Interviewer: The target is a bacterial dTDP-4-dehydrorhamnose 3,5-epimerase, with this sequence: MSSPNLHSTGQTSLFRNFVDAPIEGILVKPLPVHEDSRGWLMELYREDQAGDEPLPAMAYASMTLPGISRGPHEHAQQTDRFCFFGPSDFLIVLWDNRPSSPTFNNRMKLIVGQTSPSLIVVPHGVVHGYRNIGSDSGLILNLPDRLYMGPQRQEDVDEIRHELDPESPFHLDD

The starting minibinder is: MKFKYAEINAVFTNADGRKTHVQVRIPINEDTTLTDVFDRALKVVAQFAKFFGDVTEVEMKIRFR

The two are predicted to dock like this:
């Protein structure tokens, strides 16, 4: 069986015919930097600049080794606020997996991090994954609008992990 | 065996001077022509330009063999 247009032989389509185009509801913003003689400070969230952006409920940091990927995954209710500003650069890939979206099946690939400090707001139902494409460990901060495992950590994780599904169409290298 | 790709890196700059770096990989097989790659690249760049502003840099790396 074959549905692929440009795929190599021997595999079923690794694409769900994704279109490289903007995704409705994704927000990509530069991160503001305040510098002085001591170094710099970066604001990750300001209520008076957020408009209708979701209010963060928590914040976490992760360090990802060179060449390592996280995701792809999505959330049923959670909106992520990813902050990429270094060290290192990341390739982030986003897939619109919301069937009612006017941009359903659109895919965006962005280079973010040290060379392009960026804030990315990712609504629920948008699948996302990222890889450290530099030679140093890479830092990511996230300010999601939901608590991990809910209040007191008494709820199930709001995470649909496509990286654990061998039939997943969501692949960072496509 | 690995996929062969045309890799496109485009930088868009909006009216406020904000830059966005978009990457696109176009798979290449034995039926893919150079014109196919260029047509796909132009369409993709045009779509993102509507969203991120004027394209200010494009780098394309294409290998057929």
């Amino acid at each position: 069986m074959s549905s692929p247009n440009l795929h190599s032989t021997g595999q079923t389509s690794l694409f769900r015919n994704f279109v490289d185009a903007p995704i409705e509801g994704i927000l990509v913003k530069p991160l503001p930097v305040h510098e002085d003689s001591r170094g710099w400070l970066m604001e990750l969230y300001r209520e008076d600049q957020a408009g209708d952006e979701p209010l963060p409920a928590m914040a976490y940091a992760s360090m990802t080794l060179p060449g390592i990927s996280r995701g792809p995954h999505e959330h049923a209710q959670q909106t992520d606020r990813f902050c990429f500003f270094g060290p290192s650069d990341f390739l982030i890939v986003l897939w619109d997996n919301r069937p009612s979206s006017p941009t359903f099946n659109n895919r965006m690939k962005l280079i973010v991090g040290q060379t392009s400090p960026s804030l990315i707001v990712v609504p629920h139902g948008v699948v996302h994954g990222y890889r450290n494409i530099g030679s140093d460990s890479g830092l990511i901060l996230n300010l999601p609008d939901r608590l991990y495992m809910g209040p007191q950590r008494q709820e199930d994780v709001d995470e649909i992990r496509h990286e654990l599904d061998p039939e997943s169409p969501f692949h960072l290298d496509d | 065996m690995k996929f062969k790709y045309a890799e496109i890196n485009a930088v868009f700059t909006n009216a406020d001077g904000r830059k966005t770096h978009v990457q696109v990989r176009i798979p290449i097989n034995e039926d893919t022509t150079l014109t196919d790659v260029f047509d796909r690249a132009l369409k993709v760049v045009a779509q993102f330009a509507k969203f991120f502003g004027d394209v200010t840099e494009v780098e394309m790396k294409i290998r057929f063999r």

Designer: Every structure and binding effect here is a computational prediction, with no experimental measurement behind it.

Interviewer: The binder's H21, on its second strand, lies against the target's I111, and their backbones share a hydrogen bond. True or false: H21→R would cost the binder some binding.

Designer: True, it is predicted to lose binding. Arginine keeps both contacts, so they don't explain the loss. A long, charged chain may suit the greasy isoleucine less well than a ring does.

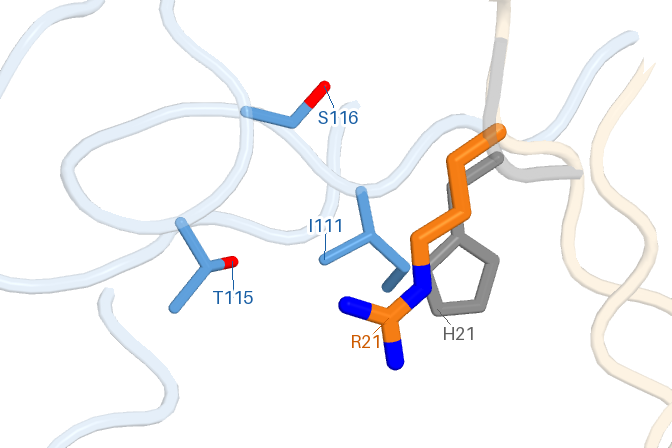
H21→R beside the target's I111, T115 and S116, with the old side chain gray, the new one orange and target residues blue. Dashes in these pictures mark polar contacts in a single prediction; the discussion ignores those that don't recur across predictions.

Interviewer: N14, on the binder's first strand, has no steady contact with the target. Does N14→D increase binding, decrease it or leave it unchanged?

Designer: Predicted binding is about unchanged. Aspartate finds no partner either, so its charge probably goes unnoticed. We keep N14.

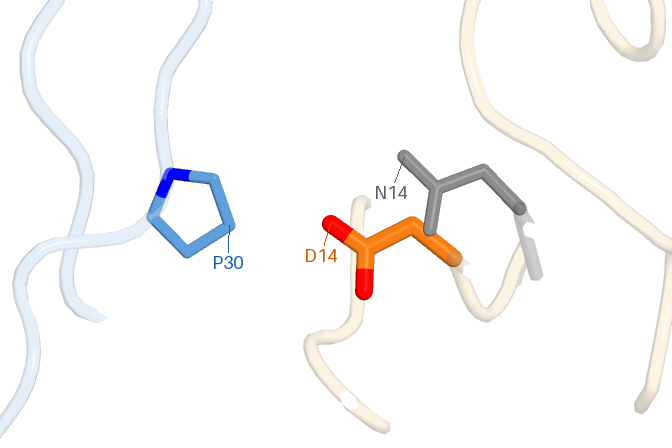
N14→D with the target's P30.

Interviewer: The binder's K19, on the second strand, just grazes the target's S116. Does K19→N make the binder less effective?

Designer: No, it is predicted to be about equally effective. Asparagine brushes the target's P30 and S116, and such light contact seems to need no particular charge. K19 stays.

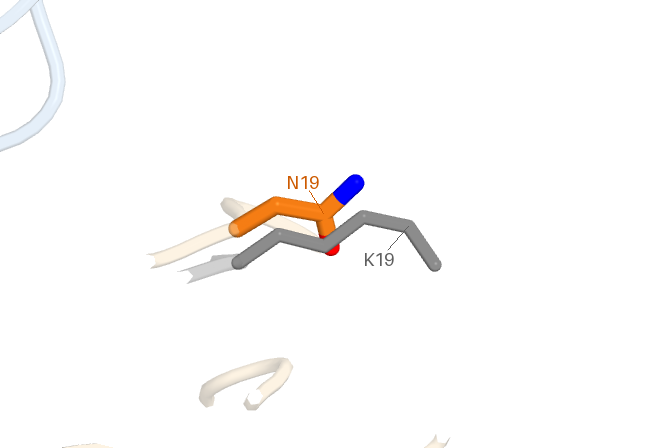
K19→N, with no target residue near enough to draw.

Interviewer: On the binder's first helix, F48 rests against the target's D20, A21, P22 and M108, and F52 against its V28 and M108. How would F48→V + F52→Y fare?

Designer: Likely far worse than the best design so far, and the complex can no longer be modelled reliably. Valine removes a ring from a mostly hydrophobic patch, while tyrosine brings a polar hydroxyl to it. Either could be responsible.

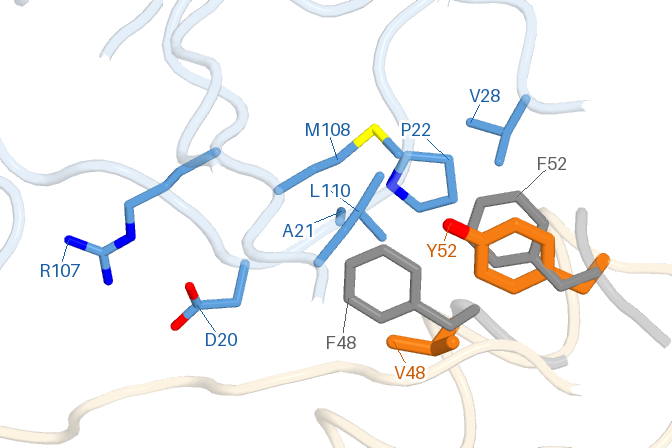
F48→V + F52→Y overlaid on the earlier pose, with the target's D20, A21, P22, V28, R107, M108 and L110.

Interviewer: Take the binder's H21, against the target's I111, and F48, on the patch around its P22 and M108. True or false: H21→E + F48→L would weaken binding.

Designer: True, the predicted loss is large, and no dependable binding arrangement emerges. Glutamate would put a charge beside isoleucine, and leucine offers less surface than phenylalanine, but the two effects can't be separated.

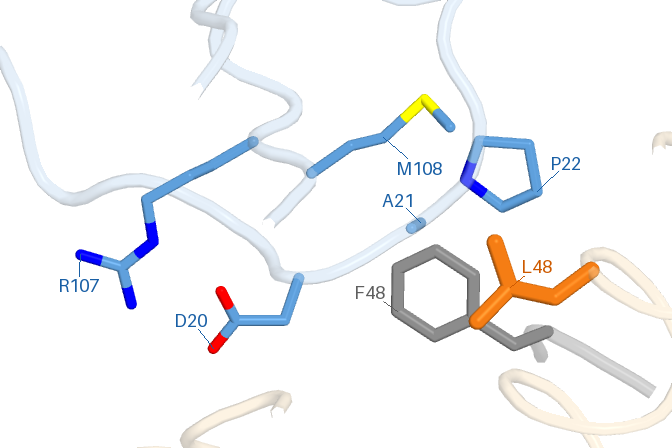
The F48→L mutation of this pair, with the target's D20, A21, P22, R107 and M108.

Interviewer: F3 sits in a binder loop without any lasting target contact. How would you classify the effect of F3→Y?

Designer: Essentially unchanged in the prediction. Tyrosine also stays clear of the target, so its hydroxyl presumably has nothing to offer there. We keep F3.

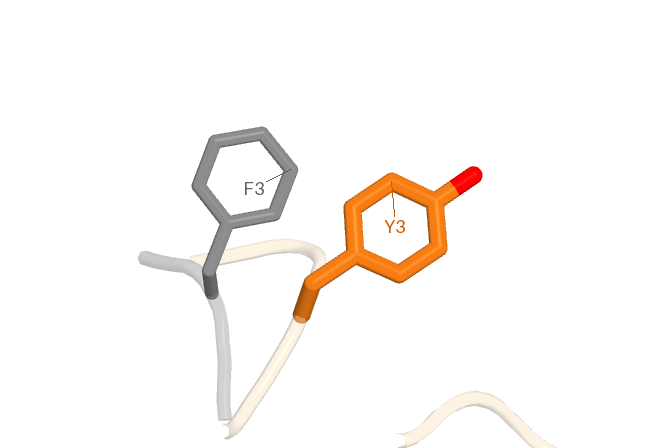
F3→Y with the old binder overlaid on the new pose and no target residue near enough to draw.

Interviewer: The binder's V22, on the second strand, meets the target's L110, while R40 on the first helix makes no steady contact. Does V22→E + R40→I make it less effective?

Designer: Yes, it is predicted to be less effective, and its placement becomes uncertain. Pressing a carboxylate against leucine could be costly, though the helix mutation may contribute too. The starting sequence remains the best design so far.

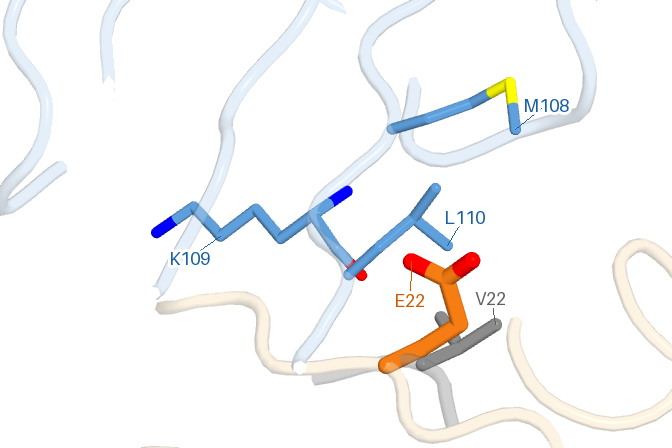
The V22→E mutation overlaid on the earlier pose, with the target's M108, K109 and L110.

Interviewer: R25, on the binder's second strand, only skims the target's K109, D173 and D174. Were the binder to carry R25→D, how would it fare?

Designer: Likely better, so this variant becomes the best design so far. Aspartate forms salt bridges with the target's R107 and K109, plus a backbone hydrogen bond to its D20. Pairing with those positive residues apparently outweighs sitting near D20's negative charge. The binder's helix contacts also change: Q47 now meets the target's P22, while V44 and F48 leave its D20.

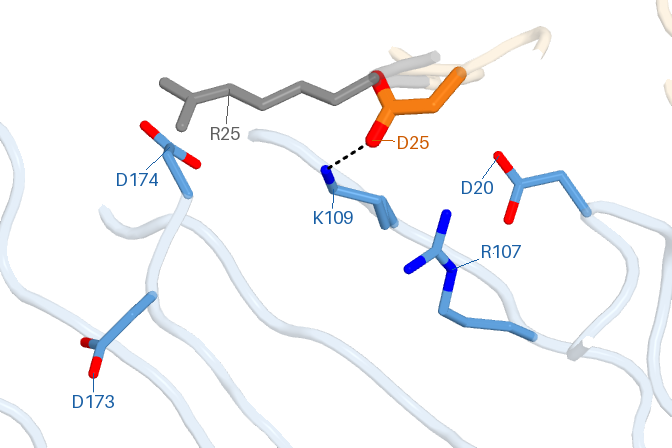
R25→D with the target's D20, R107, K109, D173 and D174.

Interviewer: The binder's F51, on the first helix, leans on the target's P22. True or false: F51→Y would give up some binding.

Designer: False, predicted binding is retained. Tyrosine leans on the same proline, which suggests that the ring does the work and the hydroxyl is tolerated. With no clear gain, F51 stays.

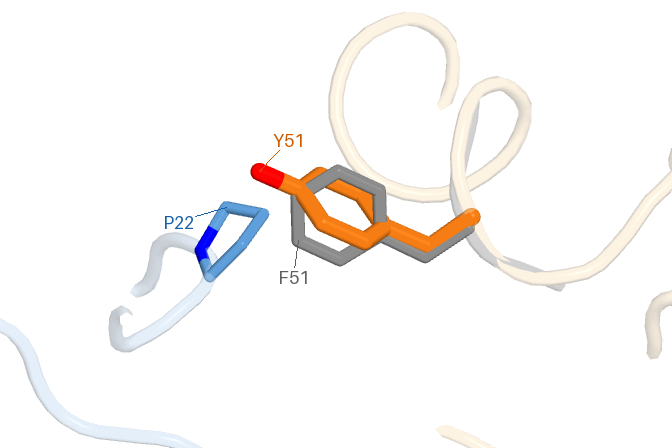
F51→Y with the target's P22.

Interviewer: The binder's F48 now covers the target's A21, P22 and M108. Is binding increased, decreased or unchanged by F48→N?

Designer: Sharply decreased in the prediction, with no trustworthy fit to the target. This time the mutation stands alone. A small polar amide probably can't replace a broad ring against three nonpolar residues, which points to F48 as an anchor.

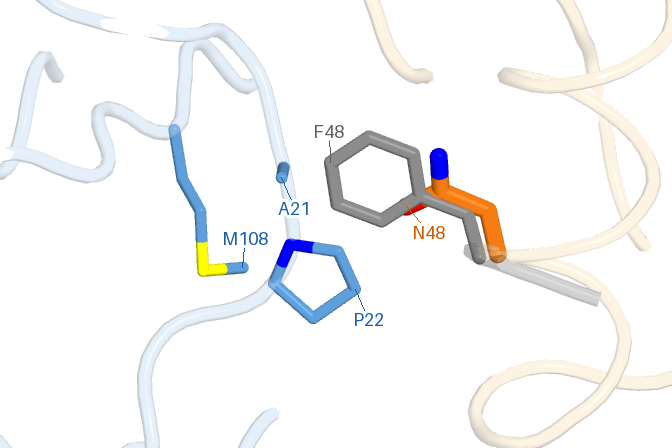
F48→N overlaid on the earlier pose, with the target's A21, P22 and M108.

Interviewer: The binder's D25 pairs with the target's R107 and K109 and hydrogen-bonds to its D20. Does D25→Y leave the binder less effective?

Designer: Yes, far less by prediction, and the docking becomes unreliable. Tyrosine is bulky and can't form salt bridges. Taken with the earlier arginine, this suggests the site prefers a small, negative side chain.

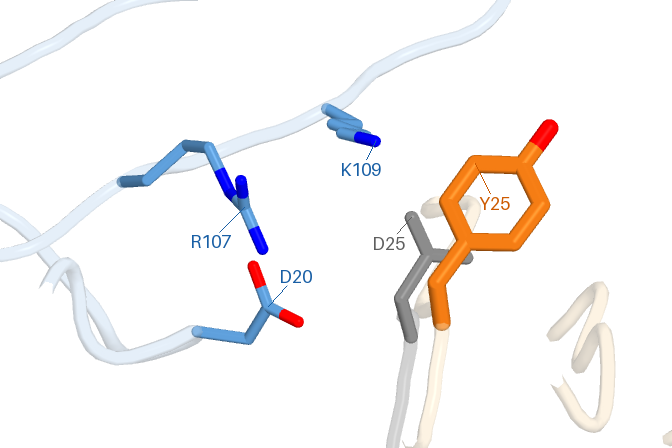
D25→Y with the target's D20, R107 and K109.

Interviewer: Q47, on the binder's first helix, touches the target's P22. How would Q47→H compare with the best design so far?

Designer: Likely far worse, with no convincing model of the complex. One contact with proline hardly explains so large a drop. Perhaps the rigid ring fits poorly where flexible glutamine can adjust.

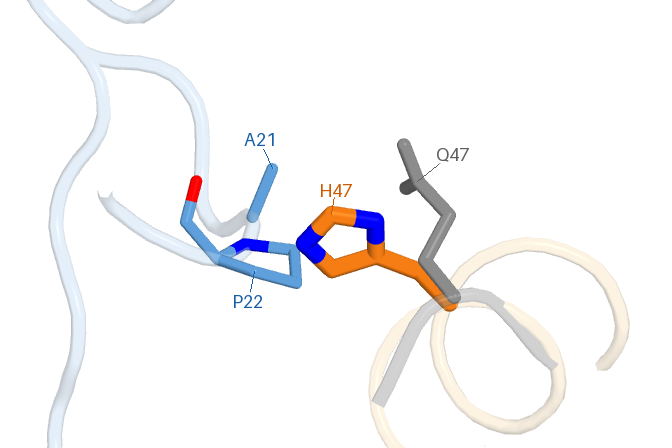
Q47→H overlaid on the earlier pose, with the target's A21 and P22.

Interviewer: The binder's Q23, on the second strand, lies along the target's K109, with one hydrogen bond between their backbones and another besides. True or false: Q23→I would cost binding.

Designer: False, it is predicted to gain binding, and we carry it forward. Isoleucine gives up the extra hydrogen bond but keeps the backbone one, and rests against both K109 and I111 of the target. Its branched, nonpolar shape probably suits a strand, as well as lysine's hydrocarbon stem and the neighboring isoleucine.

Elsewhere, the binder's R18 gains a hydrogen bond to the target's V28 backbone and a contact with its K29, and the binder's F51 reaches the target's I26. The binder's D25 loses its bridge to the target's R107, and F52 its contact with the target's M108.

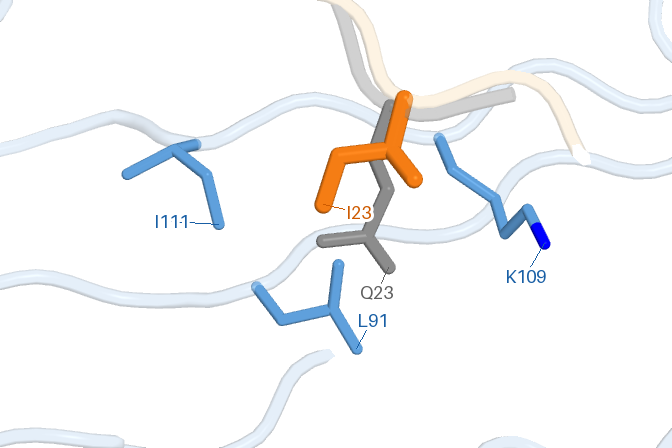
Q23→I with the target's L91, K109 and I111.

Interviewer: The binder's H21 still sits against the target's I111, backbones bonded. With D25 and I23 in place, how do you classify H21→R?

Designer: Predicted binding is decreased again. The local contacts survive, and the binder's D25 regains the target's R107. The binder's R18 trades the target's V28 and K29 for P32, while its F51 loses the target's I26. A loss in both settings suggests arginine itself is a poor match here.

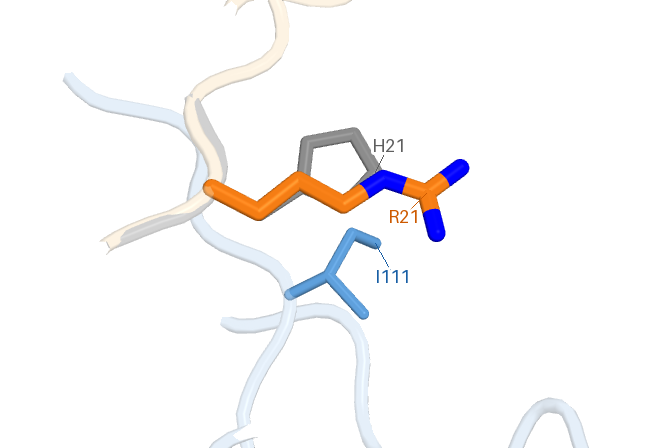
H21→R with the target's I111.

Interviewer: Starting from that same histidine beside the target's I111, does H21→F make the binder less effective?

Designer: No, it is predicted to be more effective, and becomes the best design so far. Phenylalanine keeps the backbone bond and the I111 contact, and extends to the target's T115 and S116. A larger, uncharged ring seems to cover this surface better than histidine or arginine. The gain comes even though the binder's R18 lets go of the target's V28 and K29.

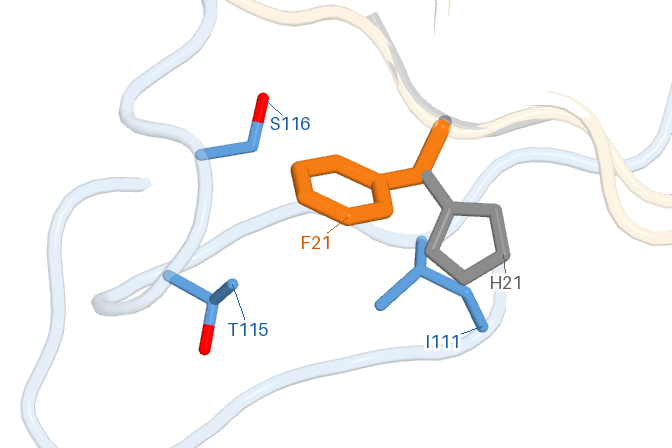
H21→F with the target's I111, T115 and S116.

Interviewer: Back to the binder's Q47, against the target's P22. Were it to carry Q47→A, how would it fare?

Designer: Likely on par with the best design so far. Alanine still touches the proline, so glutamine's amide seems dispensable. Given the histidine result, this position may tolerate trimming more readily than a ring. Q47 stays.

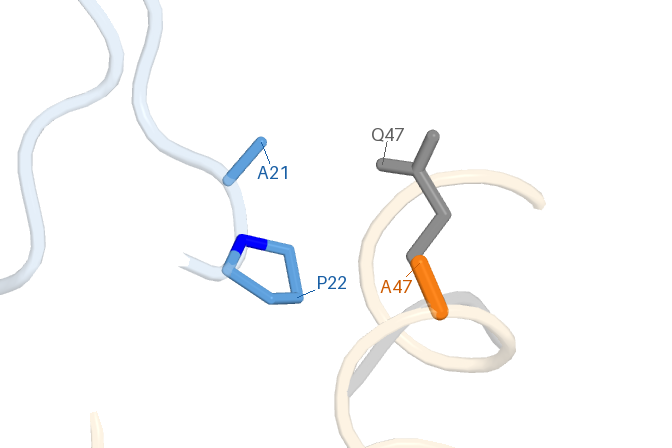
Q47→A with the target's A21 and P22.

Interviewer: The binder's N14 now grazes the target's P30, and F48 still covers its A21, P22 and M108. True or false: N14→Q + F48→L would lose binding.

Designer: True, predicted binding falls. Glutamine makes no steady contact, and leucine holds only the target's P22. The shrunken hydrophobic contact is the likelier cause, since every variant replacing F48 has fared worse, though this pair doesn't isolate it.

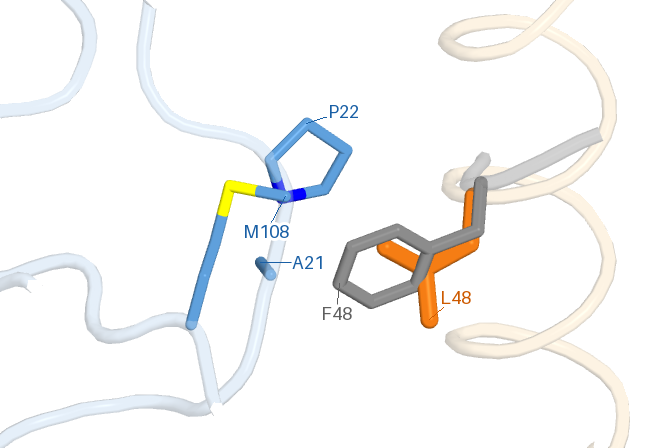
The F48→L mutation with the target's A21, P22 and M108.

Interviewer: K2, in a binder loop, has no steady target contact, while R18 on the second strand lies against the target's P30 and P32. Is binding increased, decreased or unchanged by K2→P + R18→N?

Designer: Increased in the prediction, so both mutations are kept. Proline stays away from the target, asparagine touches only its P30, and the binder's V22 loses the target's L110. Those contacts don't explain the gain. Proline might stiffen the loop, or shedding positive charge might help, but neither mutation can be credited alone.

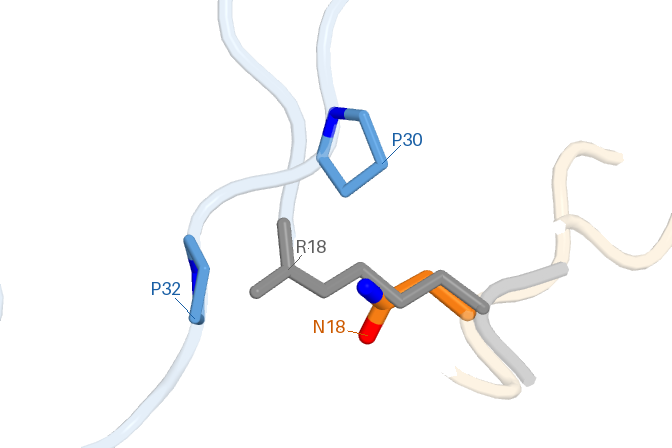
The R18→N mutation with the target's P30 and P32.

Interviewer: Which design comes out best overall?

Designer: That last variant, carrying K2→P + R18→N + H21→F + Q23→I + R25→D. It is predicted to bind far better than the start, with a confidently modelled interface. Its sequence is: MPFKYAEINAVFTNADGNKTFVIVDIPINEDTTLTDVFDRALKVVAQFAKFFGDVTEVEMKIRFR

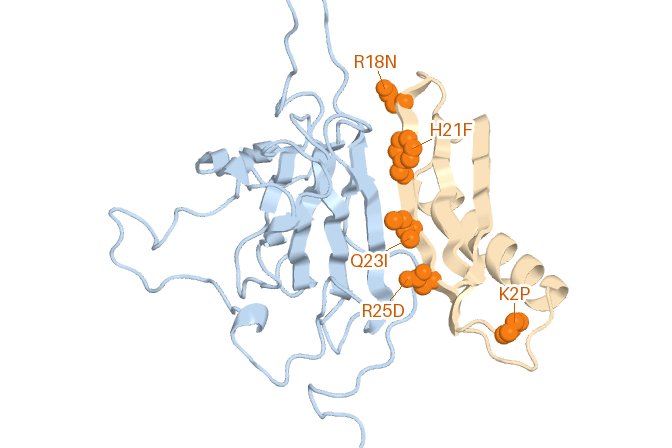
The final complex, with the target pale blue, the binder pale orange and side chains that differ from the start as orange spheres.

Interviewer: What does this target want from a binder?

Designer: The predictions favor a binder strand that pairs its backbone with the target's K109 and I111. Along it, they favor a nonpolar ring at binder position 21, a branched hydrophobic residue at 23, and a small acid at 25 to meet the target's K109.

They also favor aromatic rings on the binder's helix: F48 over the target's A21, P22 and M108, phenylalanine or tyrosine at 51 against its P22, and F52, never changed alone, against its V28. Binder positions 3, 14 and 19 tolerate the swaps tried, and 47 accepts alanine.

In the binder, the predictions argue against arginine at 21, arginine or tyrosine at 25, histidine at 47, and a smaller or polar residue at 48. Glutamate at 21 or 22 also looks risky, though each appears only alongside another mutation.